# Nanobody replacements against a bacterial nucleotidyl transferase domain

The target was a bacterial polymerase nucleotidyl transferase domain-containing protein.

Target sequence: MHPEILRHRDAIAALCRRFGVTRLEVFGSAARGDDFDPARSDVDLLVEFEPGSQRDFAALVEFEEALETVFGRKVDVLERHVLMASHNYIRRRSILADARPFYTETRHAA

Starting nanobody, numbered sequentially: QVQLVESGGGLVQAGGSLRLSCAASGSDLSKYRVGWYRQAPGKQRELVAAITSLGFIYYADSVKGRFTLSRDNAKNTVYLQMNSLKPEDTAVYYCNVYRRPSYWGQGTQVTVSS

Structure prediction before any mutation:
């Protein structure tokens, strides 16, 4: 994973807690690190939200905008359940193969 | 400057179909999230369907199986095929291109009579 992405880990973790994210992964060039252009490359993220959370596309856009502020670049957020429902098996396999963990919620007693 | 023109709205009986179009100029729709939203009088604007910059398509639960979003890159146009229309689908339908800033069309009225 490219160092430019890693330096934001704590700020991103705070955003994930605020938005009810349980799992966030980086995929694409930012995850591979070898073909990422620090000046130009977008950050591609795979997200999973808390079960039972009401999530519409507007909430996803809000989360994406907050991430863009932290990373200082364009961010594309894809929900994991949308990826898993895709019939484009080649693209799905490629995204999953590239995906690297970035945030996982720490479970706490309710 | 980005301009979005919605068309294809109208009056239709329940069970009927309409096809909405959103034609864009000044922006390549294939590079951005493009969404269809609707707003009934006295209600908040709600997402109906969207295609992400990565090409994945989302639908609101209330329209899944009845509405189909598609994109024609050669015409720089996004469509919403609406089948099995219900009176609850009556609203102004808006096209949205998400970029900074977001761009909205003027809307097209869809009225479904019983």
């Amino acid at each position: 994973m490219h160092p430019e992405i890693l330096r934001h880990r704590d700020a991103i973790a705070a955003l994930c807690r605020r938005f009810g994210v349980t799992r966030l992964e980086v995929f694409g060039s930012a995850a591979r690190g070898d073909d990422f252009d620090p000046a130009r490359s977008d950050v591609d993220l795979l997200v999973e939200f808390e079960p039972g959370s009401q999530r519409d596309f507007a909430a996803l856009v809000e989360f994406e905008e907050a991430l863009e502020t932290v990373f200082g670049r364009k961010v594309d957020v894809l929900e994991r359940h949308v990826l898993m429902a895709s019939h484009n098996y080649i693209r799905r396999r490629s995204i999953l193969a590239d995906a690297r963990p970035f945030y996982t919620e720490t479970r706490h007693a309710a | 400057q980005v301009q979005l023109v919605e068309s294809g709205g109208g009056l239709v009986q329940a069970g009927g179909s309409l096809r909405l179009s959103c034609a864009a100029s000044g922006s390549d729709l294939s590079k951005y999230r493009v969404g269809w939203y609707r707003q009934a009088p006295g209600k908040q604007r709600e997402l109906v369907a969207a295609i992400t910059s990565l090409g994945f398509i989302y639908y609101a639960d209330s329209v899944k199986g009845r509405f189909t979003l598609s994109r024609d890159n050669a015409k720089n146009t996004v469509y919403l095929q609406m089948n099995s229309l219900k009176p609850e689908d009556t609203a102004v339908y808006y096209c949205n291109v998400y970029r900074r800033p977001s761009y909205w069309g003027q809307g097209t009225q869809v009225t479904v009579s019983s």

All structures and binding outcomes were computed predictions, and none was measured.

## Trial 1: L54R+R100I

In the starting design, the initial reference, binder L54 lay against target F27 and made a backbone hydrogen bond to R91. Binder R100 formed a salt bridge with target E68. The variant was predicted to bind more loosely, and no reliable pose emerged. A positive charge near target R91 or the lost salt bridge may have been responsible.

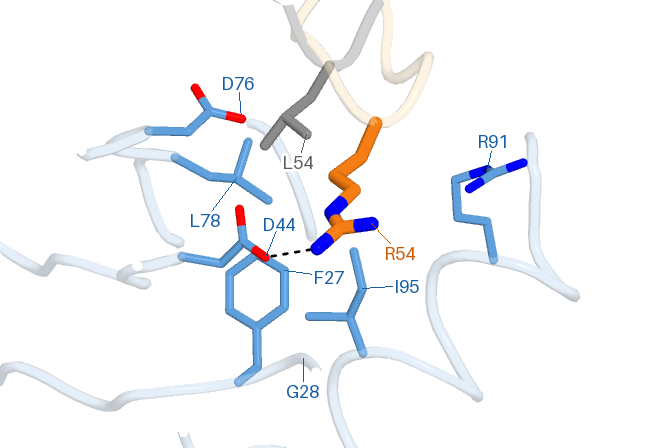
L54R near target F27, D76 and R91, with the old side chain gray, the new one orange and target residues blue. Dashes in these pictures mark polar contacts in a single prediction; the discussion ignores those that don't recur across predictions.

## Trial 2: R33I+Y58V

Binder R33 touched target F57 and paired with E64. Binder Y58 contacted target F57, L60, E79 and V82 and hydrogen-bonded to the E79 backbone. The replacements left predicted binding about the same. I33 kept only target F57, and V58 only V82. The pose shifted, however, bringing binder L54 to target L78 and binder R100 to E65, which perhaps compensated.

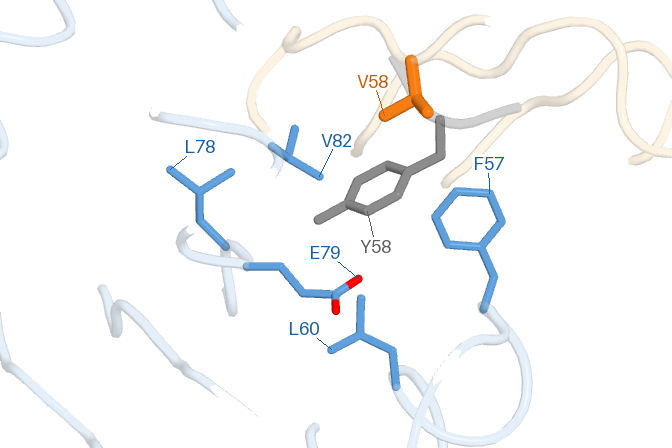
Y58V near target F57, L60, E79 and V82.

## Trial 3: S53R+L54G+R100F

Binder S53 hydrogen-bonded to target D76, while L54 and R100 engaged target F27, R91 and E68. Per the model, these replacements probably impaired recognition. The variant could not be placed reliably. Crowding at binder position 53, lost leucine packing and the missing salt bridge were all possible causes.

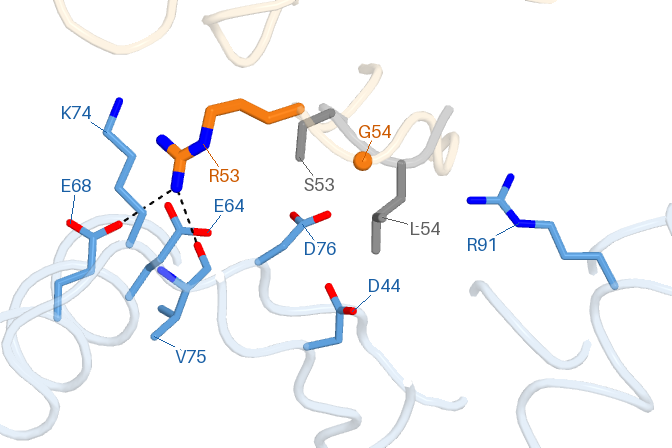
S53R+L54G near target K74, D76 and R91.

## Trial 4: K31G+S53G

Binder K31 had no consistent contact, and S53 bonded to target D76. The variant was predicted to bind more tightly and became the reference. The G31 backbone hydrogen-bonded to target K74, while G53 only grazed D76. Binder Y98 gained a hydrogen bond to target E68, and binder F56 lost S86. Removing a lysine near target K74 may have eased repulsion and let the backbone approach.

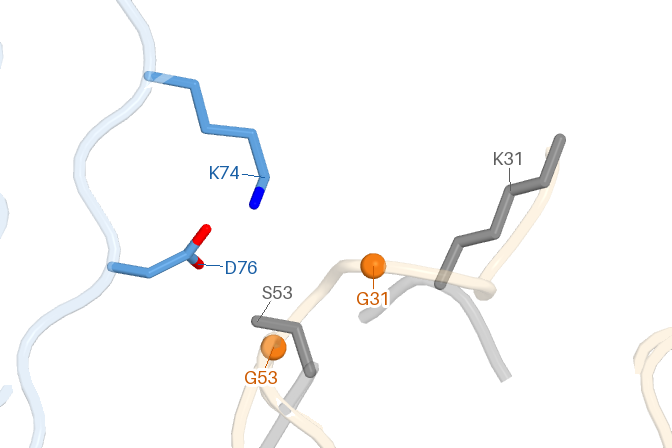
K31G+S53G near target K74 and D76.

## Trial 5: R33Q+Y58F

Binder R33 contacted target F57, V61 and E64, and binder Y58 rested on L60 and V82. The pair greatly weakened predicted binding and gave no dependable pose. It removed a charge and a hydroxyl, but trial 2 had tolerated both losses, so the size of the drop was unexplained.

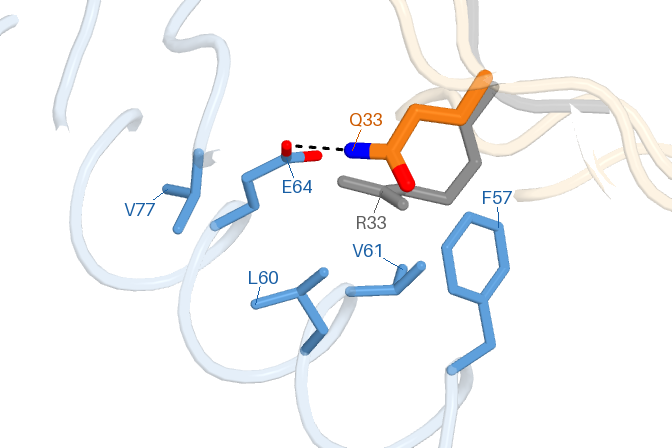
R33Q near target F57, V61 and E64.

## Trial 6: F56A+Y98E

Binder F56, in CDR2, sat against target L78, V82 and R91. Binder Y98, in CDR3, touched target E65 and hydrogen-bonded to E68. In the model, recognition was severely impaired, and the pose was unresolved. Alanine probably left a largely hydrophobic patch uncovered, and glutamate may have been repelled by the target's acidic residues.

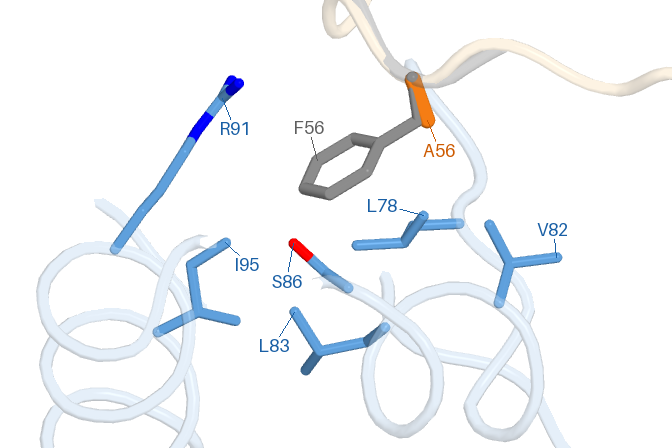
F56A overlaid on the reference pose, near target L78, V82 and R91.

## Trial 7: F56N+Y58M+Y98N

Binder F56 and Y58 together covered target L60, L78, V82 and R91, while binder Y98 met E65 and E68. Predicted binding was far looser than the reference, with no credible placement. Three aromatic rings were lost at once, and polar asparagine at position 56 probably suited the nonpolar surface poorly.

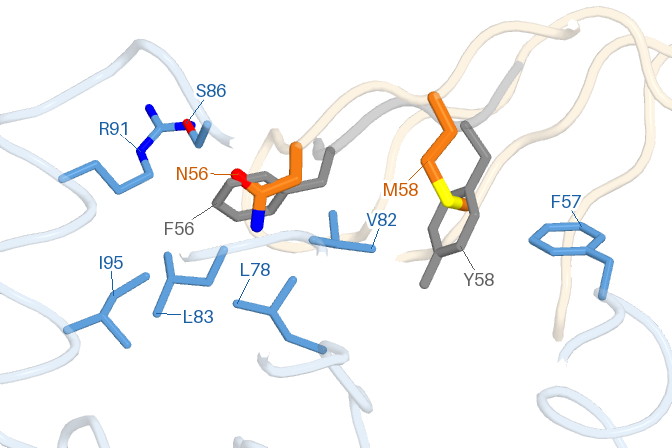
F56N+Y58M near target L78, V82 and R91.

## Trial 8: R33F+F56L+Y58I

Binder R33 held the salt bridge to target E64, and binder F56 and Y58 shared target V82. These replacements sharply reduced predicted binding, and no pose could be trusted. Positions 56 and 58 stayed hydrophobic, suggesting that side-chain shape also mattered, although R33F could have caused the loss.

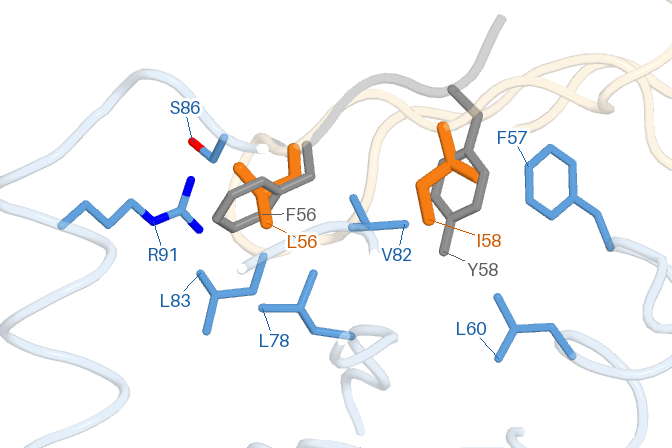
F56L+Y58I near target L60, L78 and V82.

## Trial 9: G35A+A50Y

Binder G35 made no steady contact, and A50 touched target F57. Per the model, the pair probably enhanced recognition, and it was carried forward. Both new side chains packed against target F57, and Y50 hydrogen-bonded to E79. Binder F56 traded target V82 for S86, binder Y58 reached H81, and binder R100 bonded to T69. The added bulk probably enclosed target F57 more fully, with the tyrosine hydroxyl suiting the nearby carboxylate.

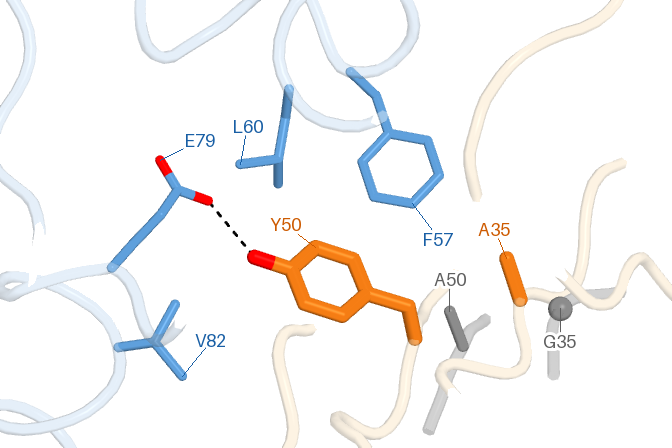
G35A+A50Y near target F57, L60 and E79.

## Trial 10: Y32W+G53S

Binder Y32 leaned on target K74, and G53 only brushed D76. The variant was predicted to bind more loosely than the reference. W32 made no lasting contact, while S53 restored the hydrogen bond to target D76. That bond may not have repaid the cost of burying polar groups or restricting the loop.

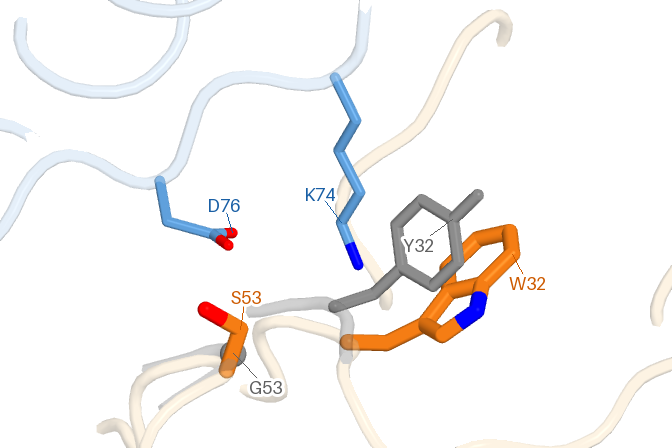
Y32W+G53S near target K74 and D76.

## Trial 11: L54W+R100Y

Binder L54 contacted target F27, D76 and R91, and binder R100 engaged E65, E68 and T69. The replacements barely moved predicted binding, and the reference was retained. W54 spread across target F27, D44, D76, V77 and L78 but lacked the R91 bond. Y100 hardly reached target E68, and binder G31 lost its bond to K74. Broader packing may have offset the polar losses.

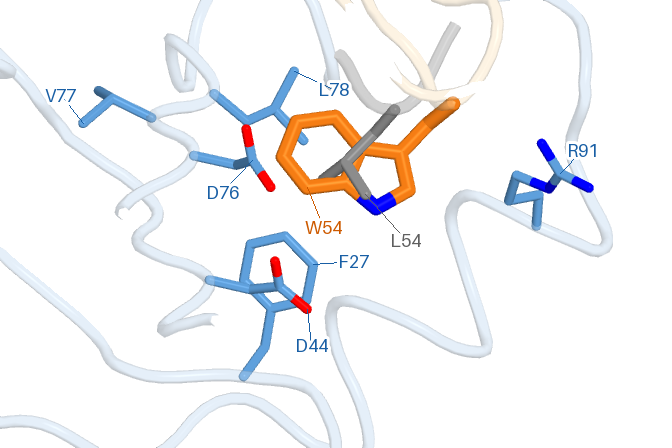
L54W near target F27, D44, D76, V77 and L78.

## Trial 12: Y32R+Y98L

Binder Y32 touched target K74, and binder Y98 lay on V61 and E65. The model indicated poorer recognition. R32 found no stable partner, and L98 met target F57 instead. Binder R99 gained a salt bridge to target E68, but binder R33 lost F57 and R100 lost T69. Arginine near target K74 may have been repelled.

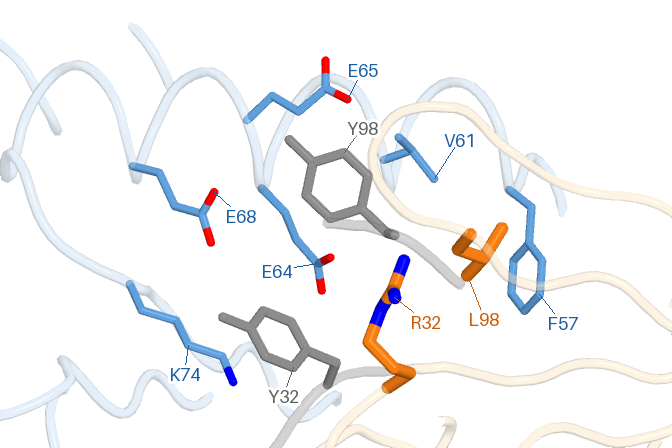
Y32R+Y98L near target F57, V61, E65 and K74.

## Trial 13: G31F+Y32G+Y58L

Binder G31 and Y32 both engaged target K74, and binder Y58 packed against H81 and V82. Predicted binding fell far below the reference. F31 only skimmed target K74, G32 made no steady contact, L58 kept only V82, and binder R100 lost T69. Releasing target K74 and H81 together plausibly weakened the hold of both CDR1 and CDR2.

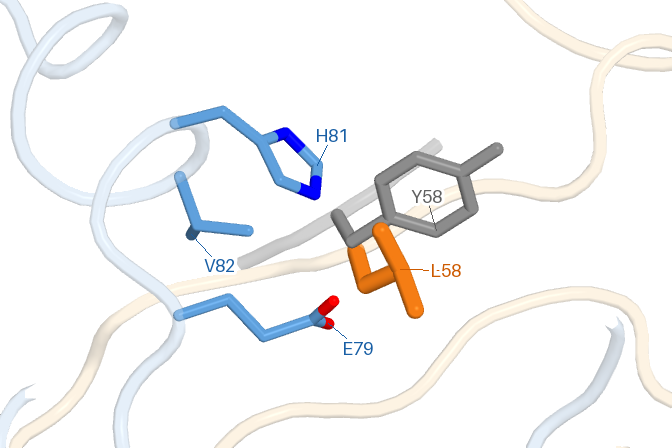
Y58L near target E79, H81 and V82.

## Trial 14: G55L+Y98T

Binder G55 was at the edge of contact with target R91, and binder Y98 touched V61 and E65. The pair left predicted binding essentially unchanged and was not kept. L55 remained peripheral, T98 touched target F57 and V61, and binder R100 bonded to the E65 backbone. Position 98 apparently did not need a ring.

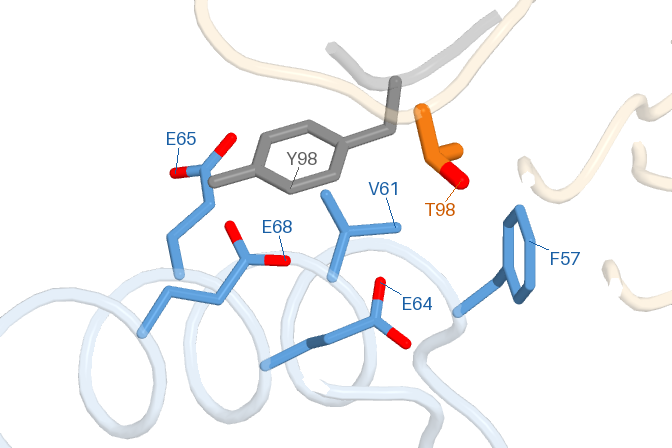
Y98T near target F57, V61 and E65.

## Trial 15: R33Y+Y98K

Binder R33 touched target F57, paired with E64 and hydrogen-bonded to the V77 backbone. Binder Y98 contacted target V61 and E65. Per the model, recognition probably worsened. Y33 packed against target F57, L60, V61 and E64 and bonded to E64 and V77, while K98 met F57 and V61. These extensive contacts did not explain the decline, though lysine may have been unfavorable against nonpolar residues.

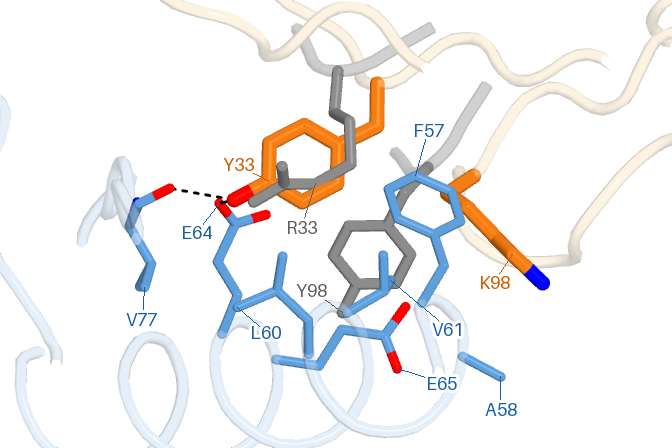
R33Y+Y98K near target F57, L60, V61, E64 and V77.

## Trial 16: R33Q+L54V+Y98F

Binder R33 engaged target F57, E64 and V77, binder L54 met F27, D76 and R91, and binder Y98 touched V61 and E65. The variant was predicted to be a looser binder. Q33 retained only target F57, V54 exchanged F27 for L78, and F98 exchanged E65 for E64. The shorter side chains at 33 and 54 may have given up useful contacts without compensation.

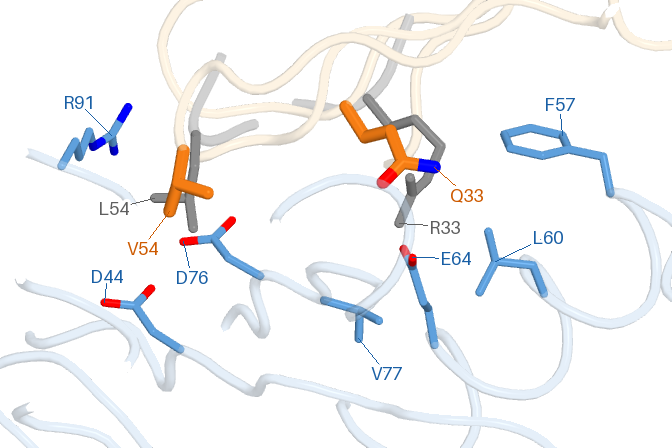
R33Q+L54V near target F57, E64, D76 and R91.

## Trial 17: Y32W+N96Q+Y98G

Binder Y32 rested on target K74, N96 had no regular partner, and Y98 lay against target V61 and E65. The replacements improved predicted binding, and the variant became the reference. Q96 reached target F57, G98 only grazed F57 and V61, and W32 made no steady contact. Binder R33 added a salt bridge to target E79 and binder Y50 reached L60, while R100 lost T69. Removing the ring at 98 may have allowed a closer fit around target F57. The presence of Y32W here made G53S the likelier liability in trial 10.

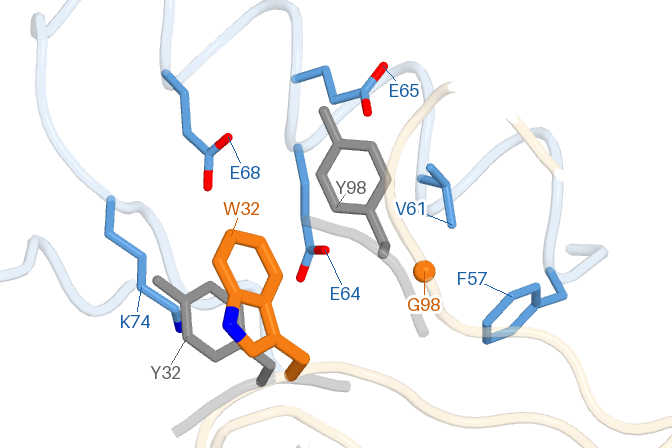
Y32W+Y98G near target F57, V61, E65 and K74.

## Trial 18: R33P+T52V+R100P

Binder R33 contacted target F57, L60 and V77 and bridged E64 and E79. Binder T52 lightly touched target V77, L78 and E79, and binder R100 paired with E65. In the model, recognition probably stayed intact, and the reference stood. P33 kept target F57, P100 kept E65, and V52 remained marginal. The contacts did not explain why losing the salt bridges cost so little.

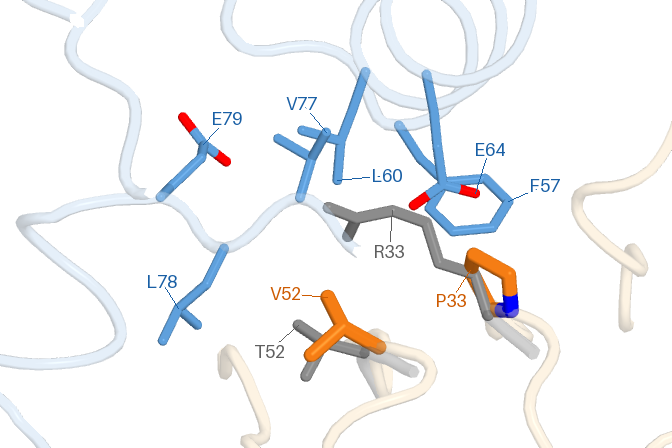
R33P+T52V near target F57, E64, V77 and E79.

## Trial 19: V34T+G53S+R100P

Binder V34 and G53 lay just within reach of target F57 and D76, respectively, and binder R100 paired with E65. Predicted binding was far looser than the reference. T34 lost contact, S53 bonded to target D76, and P100 rested on E65. Binder R33 lost its bridge to target E79, and binder L54 lost D76. Since trial 18 had tolerated R100P, suspicion fell on G53S or on a polar threonine at the usually inward-facing position 34.

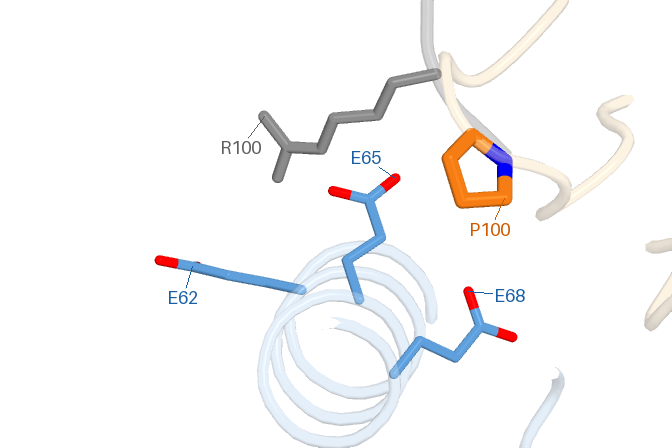
R100P near target E62, E65 and E68.

## Final design and target preferences

The best design came from trial 17 and carried K31G+Y32W+G35A+A50Y+S53G+N96Q+Y98G. It was predicted to bind far better than the start, with moderate confidence in its interface.

Final sequence: QVQLVESGGGLVQAGGSLRLSCAASGSDLSGWRVAWYRQAPGKQRELVAYITGLGFIYYADSVKGRFTLSRDNAKNTVYLQMNSLKPEDTAVYYCQVGRRPSYWGQGTQVTVSS

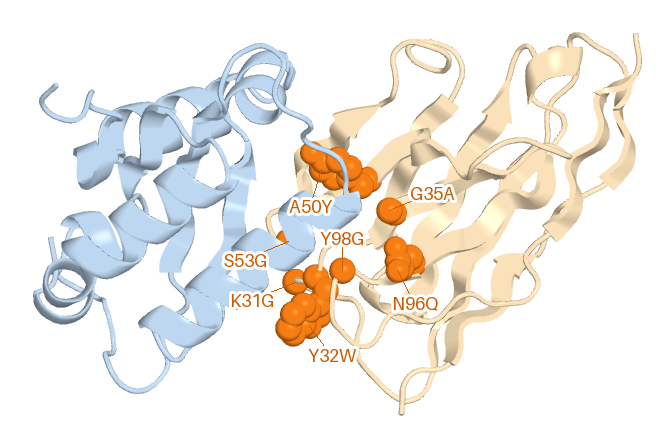
The final complex, with the target pale blue, the binder pale orange and side chains differing from the start as orange spheres.

Because every trial combined replacements, preferences at single positions remained inferences. The predictions favored enclosing target F57 with binder R33, A35, Y37, Y50 and Q96, with the Y50 hydroxyl bonded to target E79. They also favored binder F56 against target L78, L83, S86, R91 and I95, binder Y58 beside H81, and a large hydrophobic residue at 54, leucine or tryptophan, against F27.

Small residues were favored elsewhere: glycine at binder position 31 for a backbone bond to target K74, glycine at 53, and glycine or threonine at 98. Binder R33 and R100 complemented target E64, E79 and E65, although their salt bridges were sometimes dispensable. The predictions argued against replacing binder F56, restoring serine at 53, or placing a charge at 32, 54 or 98, and an added hydrogen bond alone did not ensure tighter predicted binding.